Editing a minibinder against TadB

The target is the Flp pilus assembly protein TadB from Serpentinimonas, possibly a single domain of it.

Target sequence: MKYALLAVVLLAAFFIWRHKRRQRQRELQQQQTQREAAERERKLGRPVPMTACRHCGLHLPLADATAGKLGHYCGPEHRQRAED

Starting binder: SREIAEAAAERAIRILREEEGYDDLEFEVDEGFDSDGNPAHTATIFVPENQQIIANHAFFKNGEKKSVFLYISERTRRKLEAVFDEYDEIYRAQ

Here is the predicted structure of the unmutated complex.
């Protein structure tokens, strides 16, 4: 008879621990998703000015582009090819 | 061919979704030329909401390698470079 009380206590402790573990895992996943969304919003709120290479069509940051007479290029080889 | 650039972009989108959490990416394939005048294709992966480009790779027959990556971790960038290198080999074999 007294072992039945012990079993009930152990089962209750197990279910409480299992419930806490599942709730903690759910909270961690929610926190990660929210941080990722906030970081993504922060990234997308600061756009990098882009241009397309006139010769090959590659899009690259304007600061990295090679300027030419007809537009911008990804490098001097493509500028030379397009402008010659 | 165009199909190879599209397949590479689709795979890159899956990697970006899994590694960076970008769930709403689209791609576009444009045509151009390499430095020798051969036809080339460029795959652009972007966020349609504001048109922000995340990854851009040009497929060249002459072995040129040109890629642009923004707003991703270095680990993700290396994975994407490996995928694009694999598809570059397939593209040149066509």
């Amino acid at each position: 008879m007294k072992y039945a009380l012990l079993a009930v206590v152990l089962l209750a402790a197990f279910f409480i621990w299992r419930h806490k573990r599942r709730q903690r895992q759910r909270e961690l996943q929610q926190q990660q998703t929210q941080r990722e969304a906030a970081e993504r919003e922060r990234k997308l709120g600061r756009p990098v000015p882009m241009t397309a290479c006139r010769h090959c069509g590659l899009h690259l940051p304007l600061a990295d582009a090679t300027a030419g007479k007809l537009g911008h290029y990804c490098g001097p080889e493509h500028r030379q090819r397009a402008e010659d | 061919s165009r199909e190879i650039a599209e397949a590479a972009a689709e795979r890159a989108i899956r990697i970006l979704r899994e590694e960076e959490g970008y769930d709403d990416l689209e791609f576009e394939v444009d045509e151009g030329f390499d430095s020798d005048g051969n036809p080339a294709h460029t795959a652009t992966i972007f966020v349609p909401e504001n048109q922000q480009i995340i990854a851009n790779h040009a497929f060249f027959k002459n072995g040129e390698k040109k890629s642009v990556f923004l707003y991703i971790s270095e680990r993700t960038r290396r994975k994407l470079e490996a995928v694009f290198d694999e598809y570059d080999e397939i593209y040149r074999a066509q």

All structures and binding outcomes here are computed predictions, untested by experiment.

The first step makes p.Glu31Arg + p.Ser35Asp + p.Asn50Asp + p.Phe60Lys in the starting binder, which serves as the template. Strand residue Glu31 grazes target Cys56. In the loops, Ser35 lies near target His55, Glu77, His78 and Arg81, Asn50 hydrogen-bonds to the target's Leu44 backbone, and Phe60 rests on its Cys56 and His78. Computed binding goes down, and no reliable complex emerges. Trading an aromatic contact for a charge may contribute, but the edits cannot be separated.

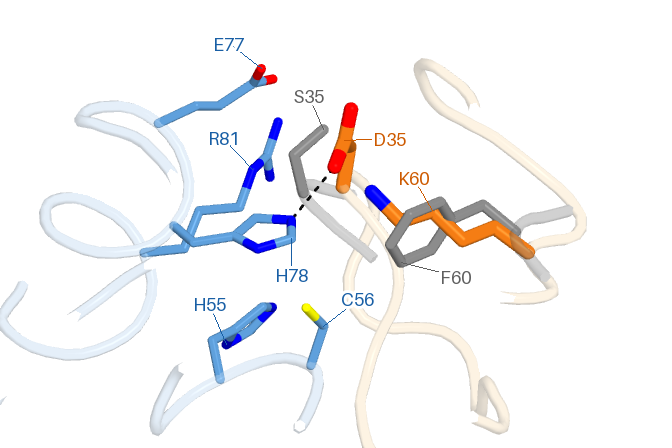
Edits p.Ser35Asp and p.Phe60Lys near target His55, Cys56, Glu77, His78 and Arg81, with old side chains gray, new ones orange and target residues blue. Each close-up shows one of several predicted models, with close polar atoms joined by dashes; the text counts only contacts that most of the models share.

Next comes p.Ser35Trp + p.Thr42Phe. Besides loop residue Ser35, this replaces a strand threonine that hydrogen-bonds to the backbone of target Cys56 and lies against Gly57 and Leu58. The variant scores below the template, its placement uncertain. Either large ring could crowd a space that held a small residue.

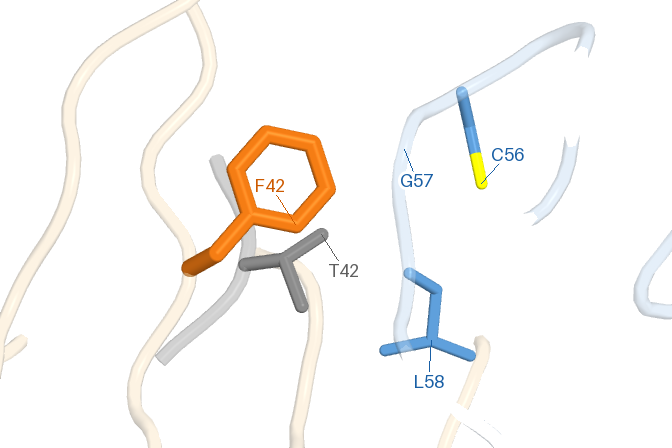
Edit p.Thr42Phe beside target Cys56, Gly57 and Leu58.

In p.Gly37Ala + p.Tyr71Glu, the strand glycine skims target Arg81, while the loop tyrosine leans on target Lys43 and hydrogen-bonds to the Arg46 and Val48 backbones. Computed binding is about unchanged, and the template stays. Glu71 finds no lasting partner, Ala37 remains peripheral, and binder Asp36 loses its backbone hydrogen bond to Arg81. The contacts do not explain why these losses cost so little.

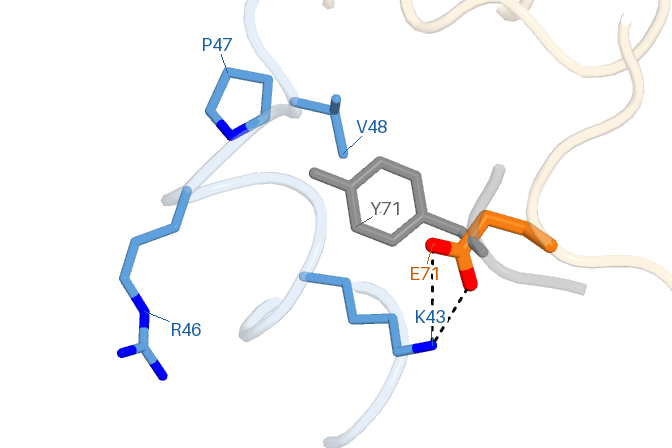
Edit p.Tyr71Glu with target Lys43, Arg46, Pro47 and Val48.

The step p.Ser35Pro + p.Ile53Val alters the same loop serine and a strand isoleucine that contacts target Met50 and His59. It is expected to reduce affinity, and the binding mode becomes unclear. Proline may constrain the loop, or valine may offer too little nonpolar surface.

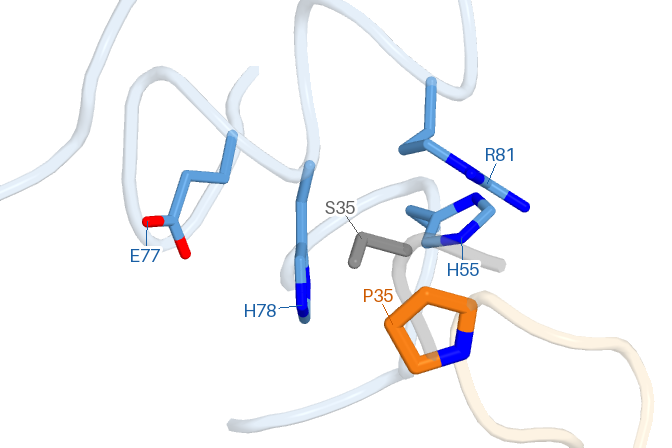
Edit p.Ser35Pro near target His55, Glu77, His78 and Arg81.

With p.Phe60Val + p.Tyr71Trp, the binder changes the ring on target Cys56 and His78 and the ring on target Lys43. Computed binding goes down, with no dependable pose. Both replacements of Phe60 have accompanied a decline, suggesting that its flat ring is useful, though neither was made alone.

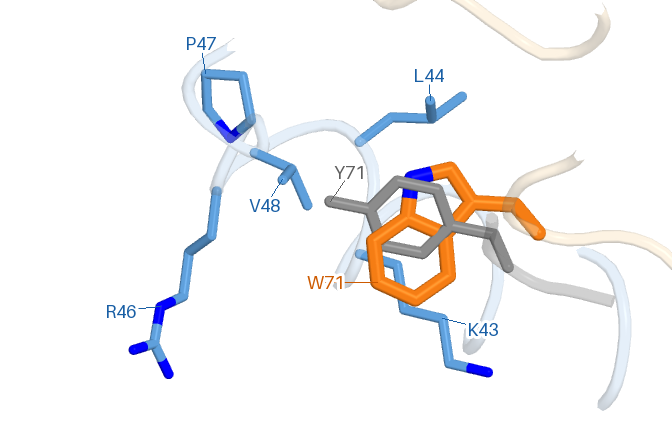
Edit p.Tyr71Trp with target Lys43, Leu44, Arg46, Pro47 and Val48.

The pair p.Glu64Gly + p.Val68Met replaces a loop glutamate hydrogen-bonded to target His78 and a strand valine lying on target Leu58 and Leu60. This design scores below the template and cannot be docked with confidence. Glycine has no side chain to make that bond, and flexible methionine may fit the leucines less neatly.

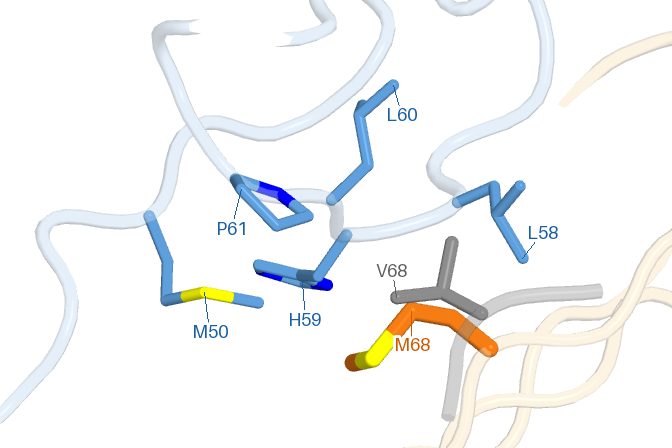
Edit p.Val68Met among target Met50, Leu58, His59, Leu60 and Pro61.

Two strand positions change in p.Glu31Tyr + p.Asn56Tyr. Glu31 is marginal to target Cys56, whereas Asn56 touches target Leu58 and His59 and hydrogen-bonds to the latter's backbone. Computed binding goes down sharply, leaving no trustworthy complex. A residue so close to the target's main chain probably has little room for a ring.

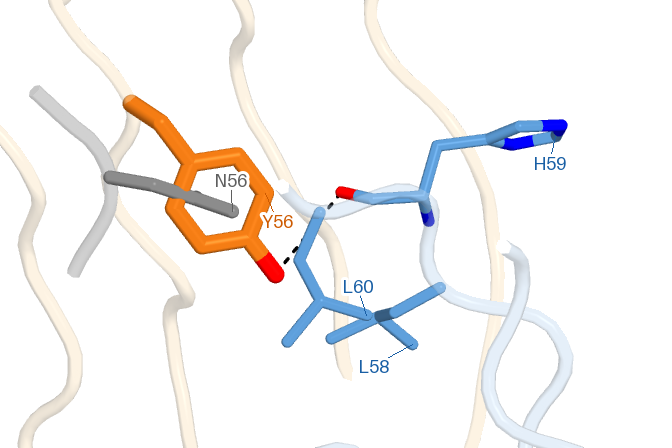
Edit p.Asn56Tyr against target Leu58, His59 and Leu60.

The step p.Thr42Val + p.Asn56Ser revisits the binder residues that hydrogen-bond to the backbones of target Cys56 and His59, respectively. It is expected to enhance affinity and becomes the template. Val42 gives up the hydrogen bond but still covers target Gly57 and Leu58, while Ser56 keeps the bond to His59. Binder Thr44 now meets His59 too, and binder Glu20 gains a backbone hydrogen bond with target Arg40. Compact side chains plausibly let the sheet settle closer, which would fit the declines with rings at both positions.

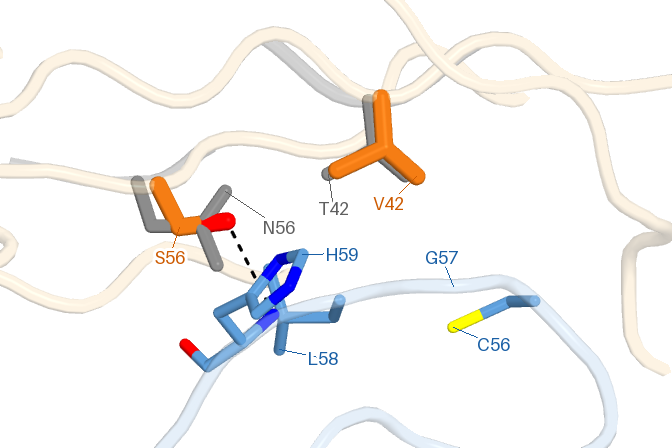
Edits p.Thr42Val and p.Asn56Ser along target Cys56, Gly57, Leu58 and His59.

In p.Glu20Asp + p.Gln52Met, the old residues are that helical glutamate at target Arg40 and a strand glutamine resting on target Pro47. The variant scores level with the template, which is retained. Asp20 hardly reaches Arg40, Met52 contacts target Leu44 instead of Pro47, and binder Tyr71 adds contact with target Val48. Gains and losses may cancel.

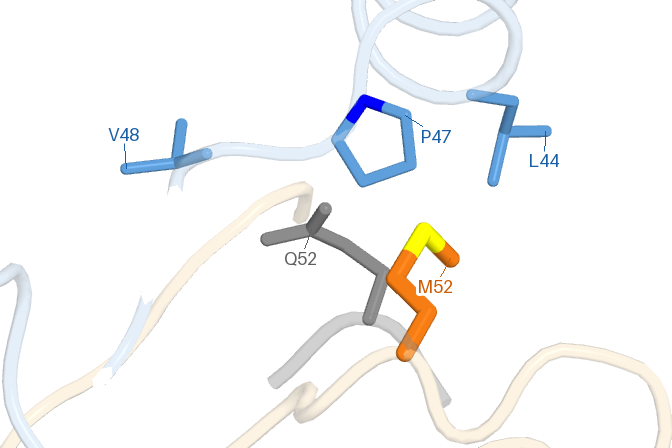
Edit p.Gln52Met near target Leu44, Pro47 and Val48.

The step p.Glu28Phe + p.Gln52Ala changes the same glutamine and a strand glutamate at the fringe of target His59. Computed binding goes up, and both edits are carried forward. Phe28 lies against His59, and Ala52 still meets Pro47. An aromatic ring is a natural partner for histidine, and a methyl group seems sufficient beside the proline, although their shares of the gain are unknown.

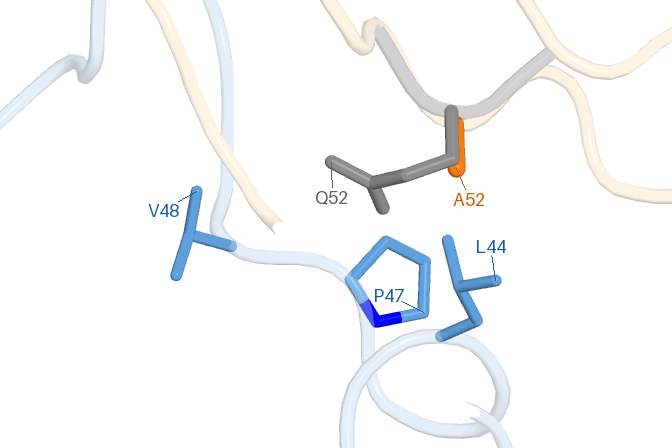
Edit p.Gln52Ala near target Leu44, Pro47 and Val48.

The set p.Val47Pro + p.Ala52Tyr + p.Ser56Thr + p.Leu70Ile falls entirely in strands. Val47 brushes target Leu44, Ala52 sits on target Pro47, Ser56 bonds to target His59, and Leu70 contacts target Met50. The design scores far below the template, with no settled pose. Proline removes a backbone hydrogen-bond donor and could disrupt the sheet, while added bulk at binder positions 52 and 56 could obstruct a close fit.

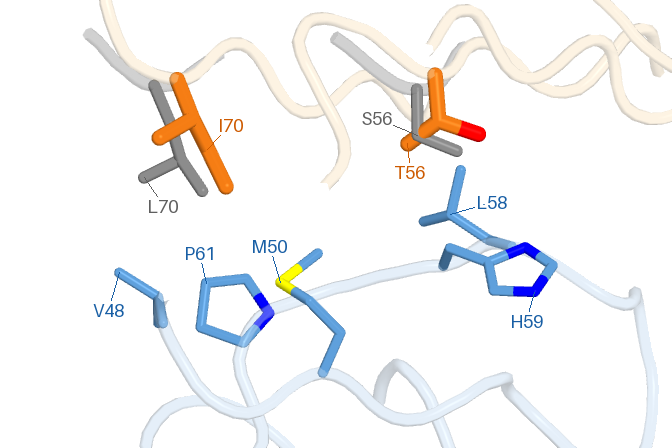
Edits p.Ser56Thr and p.Leu70Ile with target Val48, Met50, Leu58, His59 and Pro61.

Next is p.Glu20Asp + p.Phe33Met + p.Gln51Asn + p.Ala55Val. In this template Glu20 has a salt bridge and a backbone hydrogen bond with target Arg40, and strand residue Phe33 rests on target His55 and pairs with its backbone. Strand residues Gln51 and Ala55 have no consistent target partner. The combination is expected to enhance affinity and becomes the template. Met33 preserves both interactions with His55, Asp20 largely lets go of Arg40, and Asn51 and Val55 stay off the interface. Binder Val47 now rests on target Leu44, and binder Tyr71 on target Pro47. The gain may be indirect, perhaps because valine favors the strand conformation.

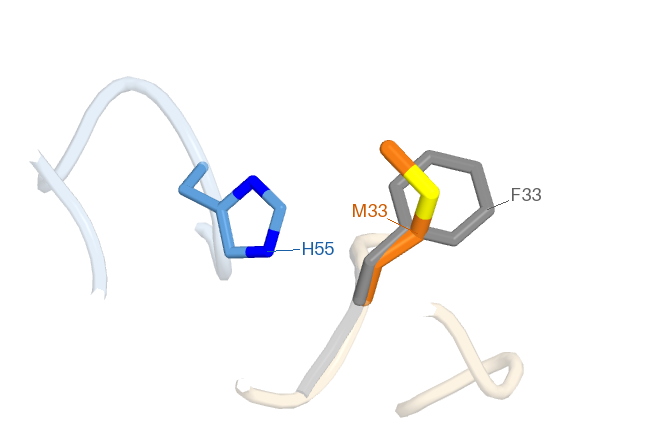
Edit p.Phe33Met beside target His55.

The step p.Val68Asn + p.Tyr71Met replaces the valine on target Leu58 and Leu60, and the tyrosine that now spans target Lys43, Leu44 and Pro47 and bonds to the Val48 backbone. Computed binding goes down steeply. Asn68 hydrogen-bonds to the target's His59 backbone and keeps Leu60 but leaves Leu58, while Met71 retains only Lys43 and Leu44. Binder Val47 also loses target Leu44, and binder Leu70 loses target Pro61. The new bond apparently cannot repay the lost nonpolar contact. Since an earlier design tolerated glutamate at position 71, the valine edit may matter more, though the template has since changed.

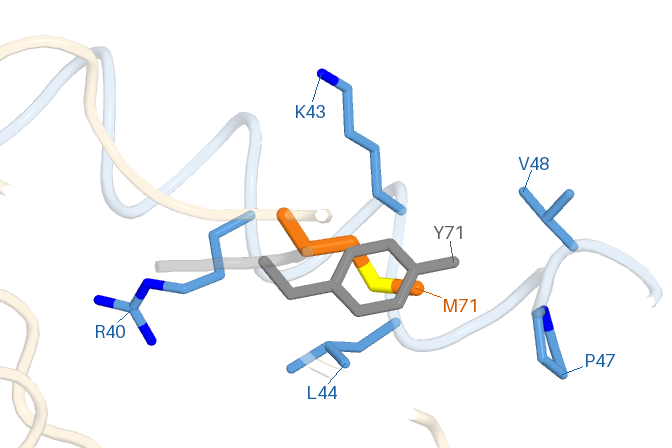
Edit p.Tyr71Met with target Arg40, Lys43, Leu44, Pro47 and Val48.

In p.Tyr22Ala + p.Glu64Asp + p.Leu70Gln + p.Ser73Thr, loop residues Tyr22, Glu64 and Ser73 respectively rest on target Leu44, bond to target His78 and skirt target Arg40. Leu70 covers target Met50 and Pro61. The result scores below the template. Ala22 leaves Leu44, Gln70 keeps only Met50, and Asp64 sits near the like charge of target Glu77, without the His78 bond. Thr73 reaches target Gln34 and Arg35, while binder Val47 and Asn50 both lose Leu44. The target's helix seems to shift against the binder, and the new contacts there evidently do not compensate.

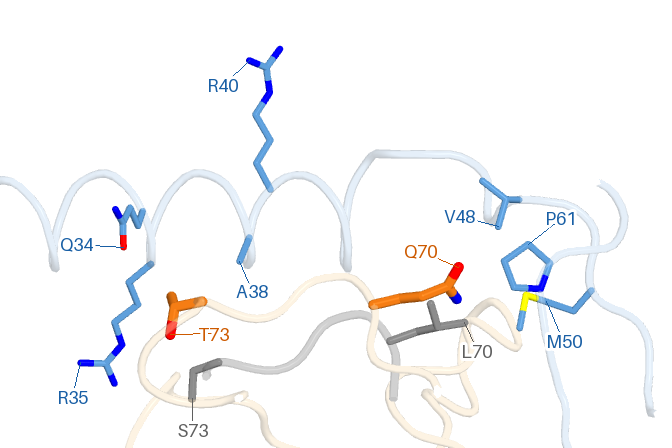
Edits p.Leu70Gln and p.Ser73Thr with target Gln34, Arg35, Ala38, Arg40, Val48, Met50 and Pro61.

The step p.Val47Trp + p.Ala52Leu + p.Lys66Phe + p.Ser73Glu changes the small residues on target Leu44 and Pro47, a strand lysine lying along target Cys74 and His78, and the serine near target Arg40. It is expected to reduce affinity greatly, and no credible arrangement is found. Crowding around Leu44 and Pro47 is plausible, although the more flexible methionine was tolerated at binder position 52.

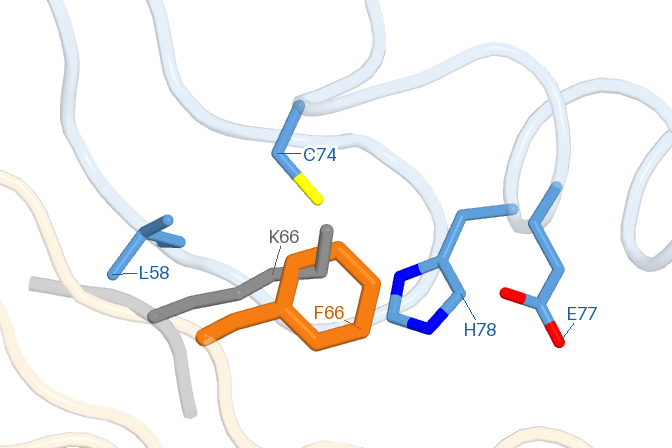
Edit p.Lys66Phe near target Leu58, Cys74, Glu77 and His78.

The pair p.Ala58Val + p.Lys66Arg alters that lysine and a strand alanine just within reach of target Leu58. Computed binding holds about steady, so the template is kept. Val58 contacts target Cys56 and Leu58, Arg66 trades His78 for Leu58 while keeping Cys74, and binder Val42 loses Leu58. Contact appears to be redistributed with little net benefit.

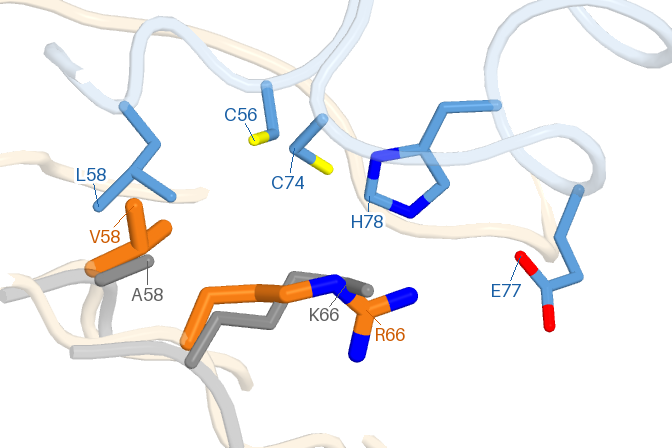
Edits p.Lys66Arg and p.Ala58Val with target Cys56, Leu58, Cys74, Glu77 and His78.

The best design overall carries p.Glu20Asp + p.Glu28Phe + p.Phe33Met + p.Thr42Val + p.Gln51Asn + p.Gln52Ala + p.Ala55Val + p.Asn56Ser. It scores far above the starting binder, with a confidently predicted interface.

Final binder: SREIAEAAAERAIRILREEDGYDDLEFFVDEGMDSDGNPAHVATIFVPENNAIIVSHAFFKNGEKKSVFLYISERTRRKLEAVFDEYDEIYRAQ

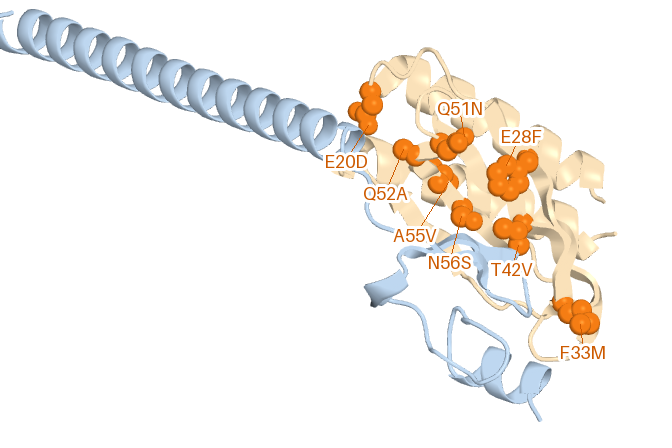
The final complex, with the target pale blue, the binder pale orange and side chains that differ from the start as orange spheres.

The predictions favor a binder sheet fitted closely to the target's stretch from His55 to Pro61. Binder residues 33 and 34 hydrogen-bond to His55 through backbone atoms, compact Val42 covers Gly57 and Leu58, and small, polar Ser56 bonds to the His59 backbone. Binder Phe28, Thr44 and Ile53 also surround that histidine, while nonpolar Val68 and Leu70 cover target Leu58, Leu60, Met50 and Pro61.

On one flank, target Leu44 and Pro47 are best served in these models by small nonpolar residues at binder positions 47 and 52, with Tyr22 and Tyr71 alongside. On the other, target His78 is met by the binder's aromatic Phe60, hydrogen-bonding Glu64 and long Lys66. The salt bridge to target Arg40 appears dispensable. With the caution that every edit came in company, the predictions argue against rings at binder positions 42, 47, 52 and 56, proline within a strand, polar residues at 68 and 70, and replacing Ser35, Phe60 or Glu64.